User: How can a binder grip a surface where exposed aromatic rings lie among acidic and basic side chains? My target is a DUF1120 domain-containing protein from Pseudomonas, and my binder is a nanobody.

Target: MKKTIRIAALAAMLLPVSAMAESVDLNVIGTIIPTACIPAFAGGGTVDLRKISAATLNQTTQTILAGRDVSLTINCDAVAQVEVSVRDNREATKLPGISDGTGQTDPALFFGLGDINGTRIGGFALRHGTPETDGTGRALLTRASFLSPWQVPTSTLVRNAPDLYSWGISAATGPIGARHHAFPMHLLPIIGPSNALPIANEIPLDGSVTFDIFYI

Starting nanobody: QVQLVESGGGLVQAGGSLRLSCAASGRTLSDLVVGWYRQAPGKQRELVAAILPSGFIAYGDFVKGRFTISRGNAKNTVYLQMNSLSVEDTAVYYCAATDRNPANYRWLLPEGYDYWGQGTQVTVSS

Computed backbone of the complex, before any changes:
Amino acid sequence: MKKTIRIAALAAMLLPVSAMAESVDLNVIGTIIPTACIPAFAGGGTVDLRKISAATLNQTTQTILAGRDVSLTINCDAVAQVEVSVRDNREATKLPGISDGTGQTDPALFFGLGDINGTRIGGFALRHGTPETDGTGRALLTRASFLSPWQVPTSTLVRNAPDLYSWGISAATGPIGARHHAFPMHLLPIIGPSNALPIANEIPLDGSVTFDIFYI
Amino acid sequence: QVQLVESGGGLVQAGGSLRLSCAASGRTLSDLVVGWYRQAPGKQRELVAAILPSGFIAYGDFVKGRFTISRGNAKNTVYLQMNSLSVEDTAVYYCAATDRNPANYRWLLPEGYDYWGQGTQVTVSS
């Protein structure tokens, strides 16, 4: 638990007894701070797909690459209810018409993977797993905005902001409070048809999303 | 301290568009929660749109896709593009800002903002 290091009076607490031998002060100091939560990704928040041979890409259709597990952890210094939204920092590079291979094509379910000279490379999806609070599995909950009621997701994929996610026992009871939250996901990369890409040269992938955390 | 100055208000016919600007001095707006509020005669101030330092955006329910908030970081300015205006949009529009932690949702309420502009009048005629 990080109790916050911003407490300032460091040096004063080490002072010994005053010059007078008849009395001595005991000082009790500290700072009461609001509840705080720290989000993090296992592995540091970077998913490196490494080198992908152009020979493995479909020429006229998309190619769905092997996925990668990621997990968001949110560790709070007290019991807190949290919700998250996922914002695409590469929205303009999202290739239209990509699919997760199960017929889901709604653009709100995908995130950009960058472009090269104006050519969009593809996108990725985040397939949600089972959230946990303090080690206990919870139902994933979603709402369209901070004004909307909680619902069970209708897609296996995480939607772009402003949709919000939390977890609890049910939509009716809403998000559950905890100190330790985990939201595992499976990142699914999708590359557009290779005949539309400049595959004679190296093509860097450049996806980026921000997870915004809110306290309820 | 932060000073906020709104501009771009005026008279417009129903169905028309206006772009409001909120220019700041004293602080970088991209480091702040910036909100647009409006107040019609006899009504409470209500949230139109807010943009958080992270880039997260929220709109009031009545906006229904007609308005867009954006940031012009090079000019230290936040904009409100208002399209498809109706007489119900007639109000004084205020820019507001705060550096308080956005995670607690206080920016949904006028009381959550520390800095306010003078307001700019928007009047929509039928």

Expert: It has to cover the rings while leaving the charges with water or a polar partner. All structures and outcomes here are predictions, with no experiment behind them. Numbering is sequential along each chain and follows no antibody scheme.

Initially, the binder's CDR2 places L52 and F56 against target F214 and A58 against target F146, while its S54 hydrogen-bonds to target R87 and D212. In CDR3, A103 pairs backbones with target Y215, Y105 meets target E83, F146 and F214, and L108 rests on target F146. This is our first working design.

User: Suppose I introduce F56L, A103R and L108I into the nanobody. What happens to binding?

Expert: Predicted binding decreases sharply, so the start stays. The mutant has no reliable pose. Leucine may fit target S85 and F214 less well than a flat ring, and arginine may disturb the backbone pairing with target Y215.

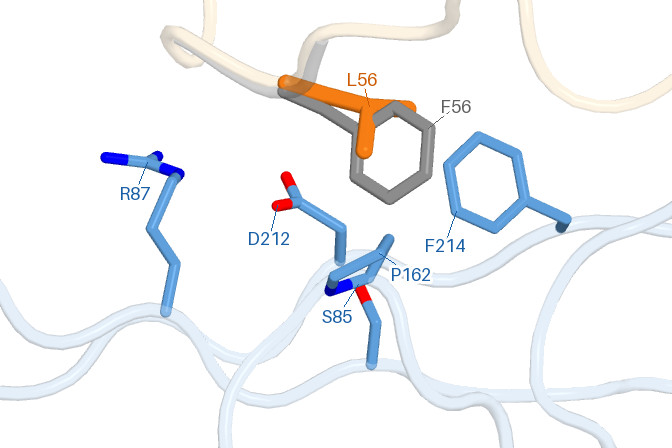
F56L is overlaid on the earlier pose near target S85 and F214, with the old side chain gray, the new one orange and target residues blue. Only one of the repeated predictions is pictured each time, with dashes for its possible hydrogen bonds; the description keeps to bonds found in a majority of the models.

User: Characterise the effect of G55Y, F56N and Y105S.

Expert: Favourable: modelled binding improves, and this becomes the working design. In a shifted pose, binder N56 hydrogen-bonds to target S85 and the P162 backbone while lying against F146 and F214. Binder S105 trades tyrosine's contacts for a hydrogen bond to the target Y215 backbone, and binder Y55 only grazes target P162.

Target F146 gains packing from binder L52 and W107 and backbone pairing with binder I57, but loses binder L108. Together, the gains may outweigh the loss of binder S54's hydrogen bonds.

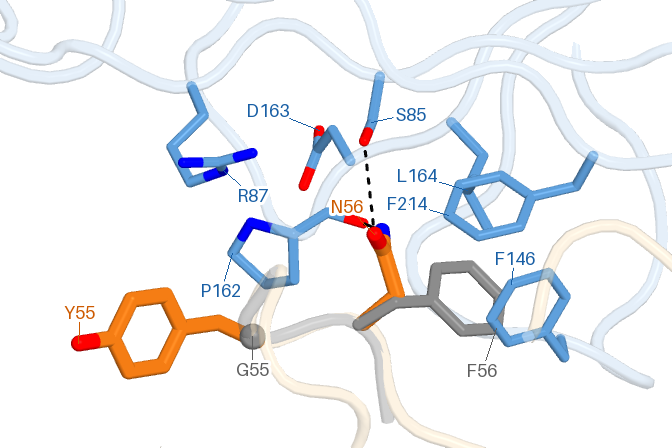
F56N and G55Y appear near target S85, F146, P162 and F214, with the old binder laid onto the new pose.

User: Which way do Y59I, P102M and A103W shift affinity?

Expert: Downward; predicted affinity drops steeply, and the mutations are dropped. No dependable pose emerges. Binder Y59 and P102 make only glancing contacts beforehand, so a bulky tryptophan at the pairing with target Y215 is a plausible, unisolated cause.

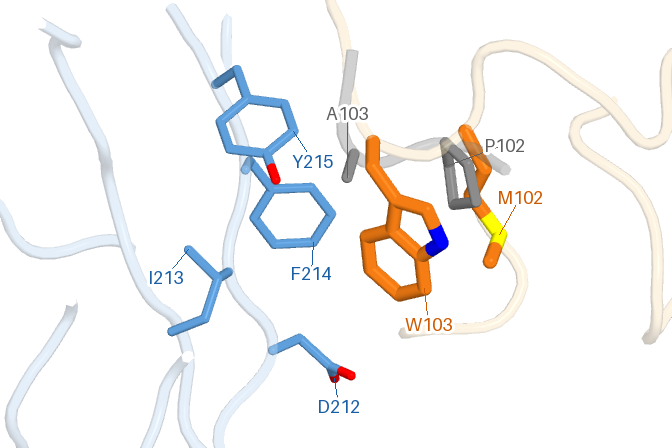
A103W and P102M are shown beside target F214 and Y215.

User: What consequence do S54W, N56I and W107H have?

Expert: Binding is expected to become much weaker, so the working design stands. The mutant's placement is uncertain. Isoleucine cannot supply asparagine's side-chain hydrogen bonds, tryptophan may crowd target D212, and histidine offers target F146 a smaller ring.

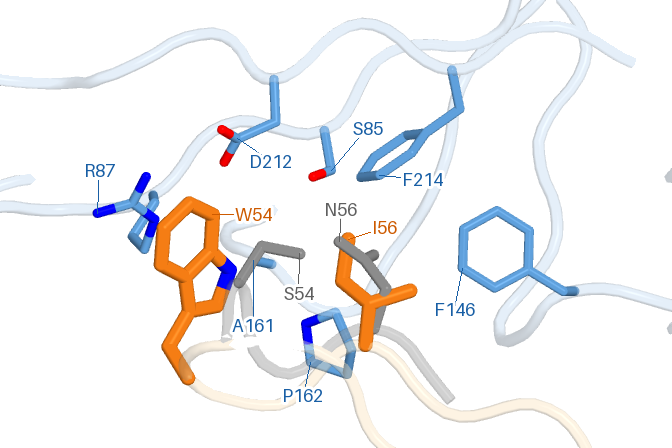
N56I and S54W are overlaid on the earlier pose near target S85, P162 and D212.

User: What happens if I introduce N56F, N104T and S105R?

Expert: Predicted binding increases, and all three carry forward. Binder F56 replaces hydrogen bonding with broad packing across target S85, F146, A161, P162, D212 and F214. Binder R105 keeps the bond to the target Y215 backbone, adds a salt bridge to target E83 and lies along target F146, F214 and I216. Its long stem and charged tip seem to suit this mixed patch, despite the nearby positive charge of target R143.

Binder T104 just brushes target Y215, as asparagine does. The pose shifts, restoring binder S54's hydrogen bonds and setting binder Y55 on target R87, while binder L52, I57 and A58 let go of target F146. No single mutation can take the credit.

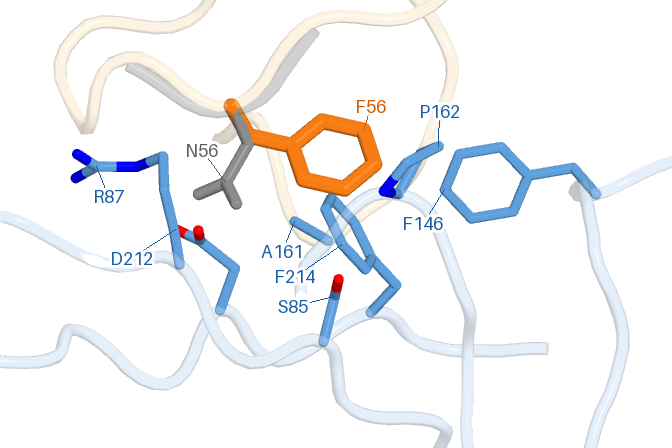
N56F appears among target S85, F146, P162 and F214, with the old binder laid onto the new pose.

User: How would you characterise Y55M, F56H and R105P?

Expert: Unfavourable: computed binding suffers badly, and the mutant is set aside. Binder H56 retains much of the packing and hydrogen-bonds to target S85, but binder M55 leaves target R87. Proline gives up arginine's salt bridge, hydrogen bond and packing. As the pose shifts, binder S54 loses its hydrogen bonds and binder W107 leaves target F214. New packing elsewhere apparently cannot compensate.

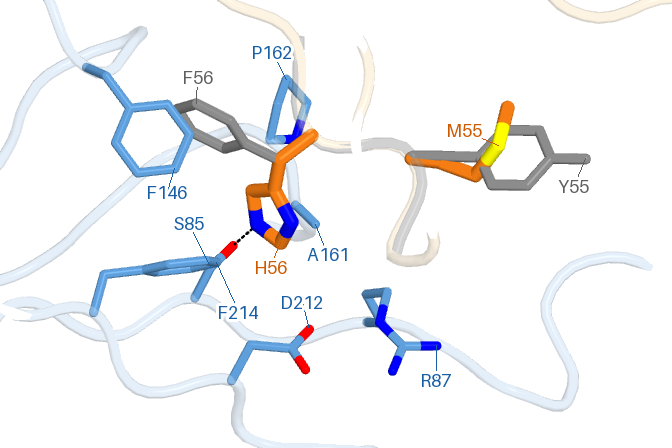
F56H and Y55M appear near target S85, R87 and F214, with the old binder laid onto the new pose.

User: Predict how F56S, P102L and A103I shift affinity.

Expert: Downward; predicted affinity falls a long way, leaving the working design unchanged. Without a trustworthy pose, I can only infer that serine leaves target F146 and F214 less covered, and that branched isoleucine hinders pairing with target Y215.

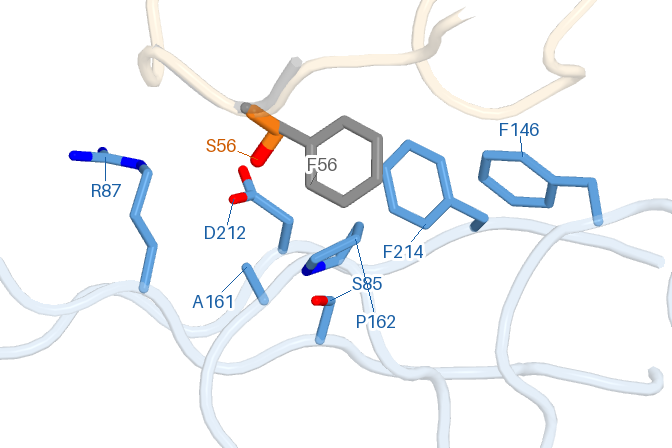
F56S is overlaid on the earlier pose near target S85, F146 and F214.

User: What follows from S54R, A103V and R105K?

Expert: Modelled binding becomes far weaker, so none is kept. The pose is unresolved. Lysine preserves the charge but lacks arginine's flat, multiply hydrogen-bonding tip. Binder R54 might also repel target R87, and valine adds bulk beside target Y215, so lysine cannot be judged alone.

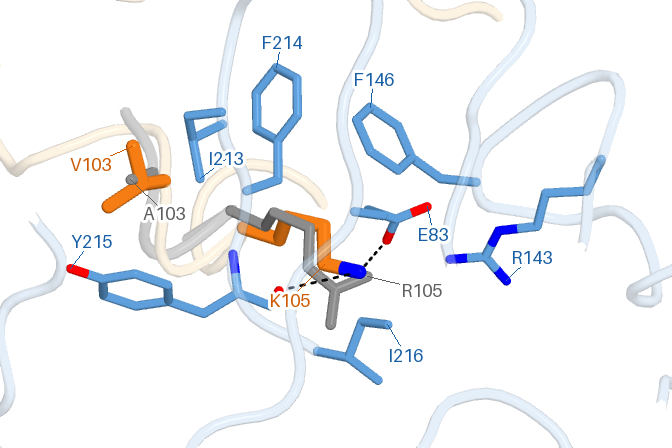
R105K and A103V are shown with target E83, R143, F214 and Y215.

User: Suppose I introduce S54R, F56I and P102D. What happens?

Expert: Predicted binding decreases greatly, and the working design stays. No clear pose is available, but replacing both the small hydrogen-bonding serine and the phenyl ring plausibly loosens CDR2 from target R87, D212 and F214.

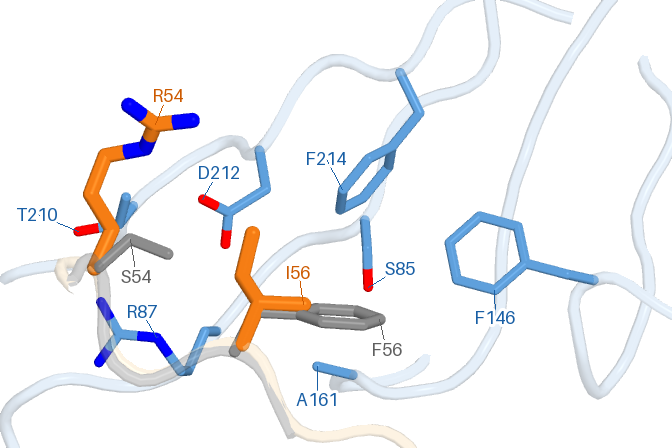
F56I and S54R are overlaid on the earlier pose near target R87, D212 and F214.

User: Characterise the effect of Y55G, A58S and R106K.

Expert: Favourable: computed binding improves, making this the working design. The contacts do not explain it. Binder G55 only skims target R87, where tyrosine rests against it, and binder positions 58 and 106 have no persistent target contact before or after.

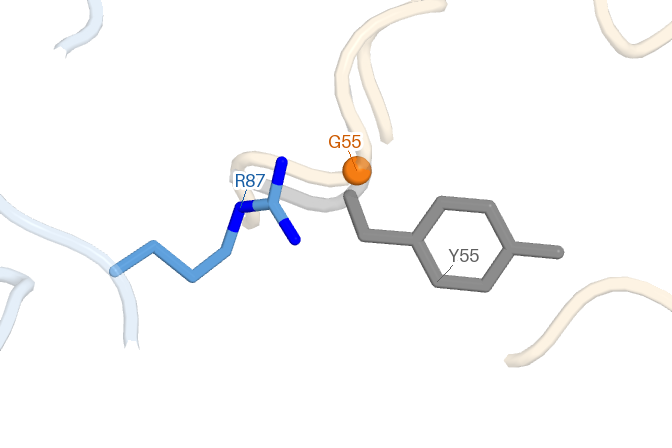
Y55G is shown beside target R87.

User: In which direction do A103L, W107Y and E111R move affinity?

Expert: Downward; affinity is predicted to drop heavily, so these are discarded. The mutant cannot be placed reliably. Leucine may crowd target Y215, and tyrosine may cover target F146 and F214 less fully than tryptophan. Binder E111 has no stable target contact to lose.

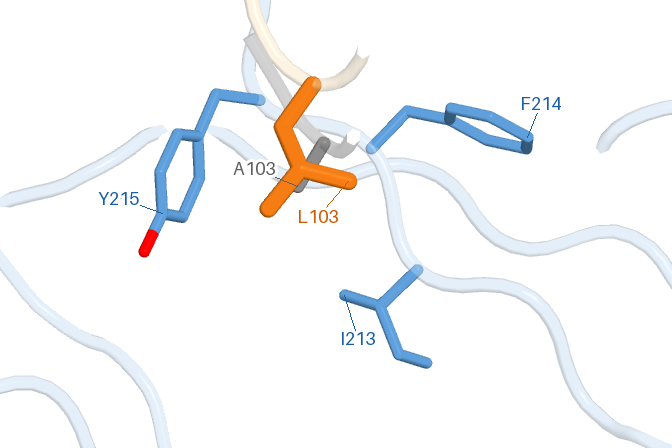
A103L is shown with target I213, F214 and Y215.

User: What consequence do G55E, P102Y and R105M have?

Expert: Expected binding becomes much weaker, and the working design holds. There is no convincing pose. Methionine keeps a long stem but cannot form the salt bridge to target E83, while the other mutations enlarge residues at the interface's fringe. Either could contribute.

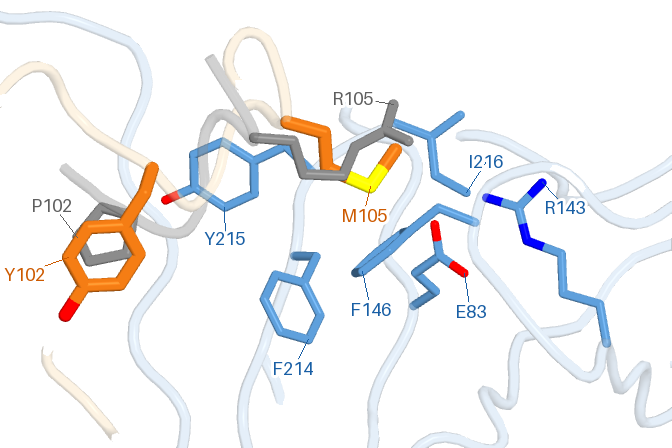
R105M and P102Y are shown near target E83, F146, F214 and Y215.

User: What happens with S54Q, F56W and N101I?

Expert: Predicted binding decreases severely, so nothing carries forward. The geometry is uncertain. Glutamine remains polar and tryptophan aromatic, but both may be too large for the space around target S85, R87 and D212. The replaced binder N101 hardly reaches target Y215.

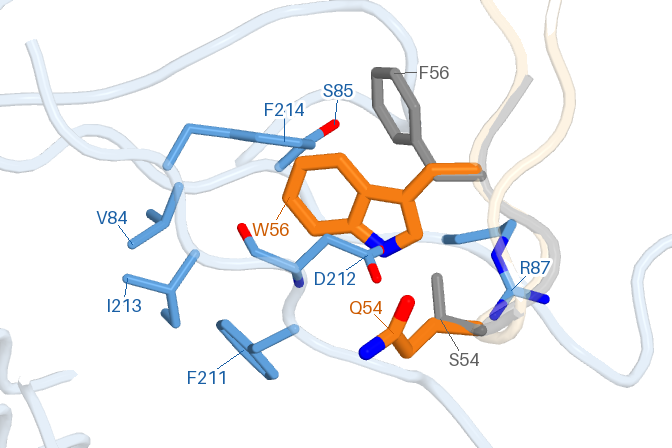
F56W and S54Q are overlaid on the earlier pose near target S85, R87, D212 and F214.

User: How would you characterise G55K, A103W and R105I?

Expert: Unfavourable: modelled binding suffers greatly, and the working design is retained. With no settled pose, possible causes include lysine's charge near target R87, tryptophan's bulk at target Y215 and the missing salt bridge to target E83.

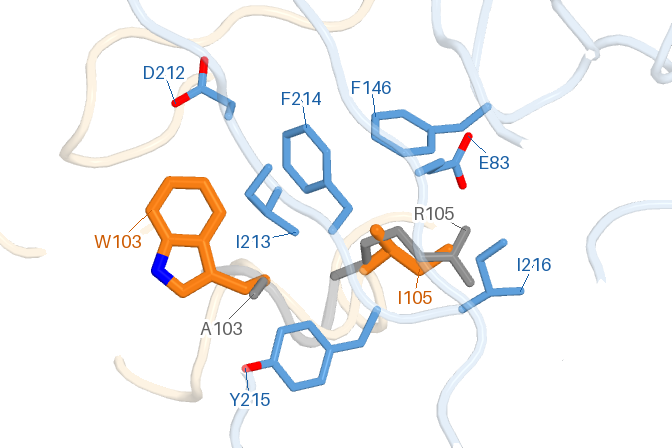
R105I and A103W are shown with target E83, F146, F214 and Y215.

User: Which design ranks highest overall?

Expert: The working design, which differs from the start by A58S, N104T, Y105R and R106K. It is predicted to bind far better than the start, with moderate confidence in its interface.

Its sequence: QVQLVESGGGLVQAGGSLRLSCAASGRTLSDLVVGWYRQAPGKQRELVAAILPSGFISYGDFVKGRFTISRGNAKNTVYLQMNSLSVEDTAVYYCAATDRNPATRKWLLPEGYDYWGQGTQVTVSS

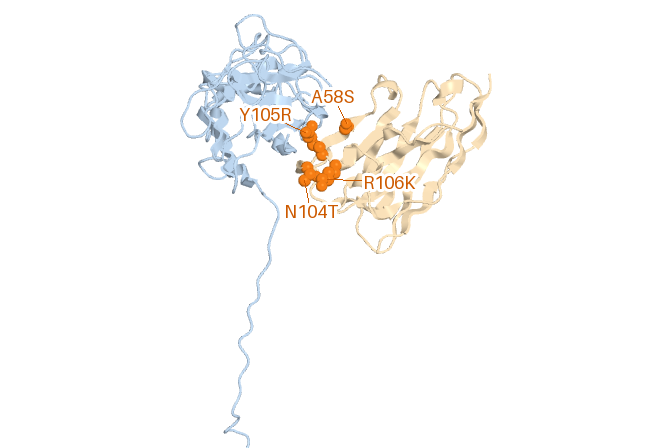
The whole complex shows the target in pale blue and the binder in pale orange, with side chains that differ from the start as orange spheres.

User: What does this target want from a binder?

Expert: The predictions favor covering target F146 and F214 with aromatic and aliphatic side chains, here binder L52, F56, W107 and L108. At binder position 56 they favor phenylalanine, though asparagine serves in a shifted pose. Around that core, they favor a small hydrogen-bonding binder S54 for target R87 and D212, a compact binder A103 for backbone pairing with target Y215, and binder R105 to span the rings and reach target E83.

They disfavor mutants that enlarge binder positions 54 or 103, replace binder P102, or exchange binder R105 for lysine, proline or a hydrophobic chain. Every mutation comes with others, so these preferences remain inferences from combinations.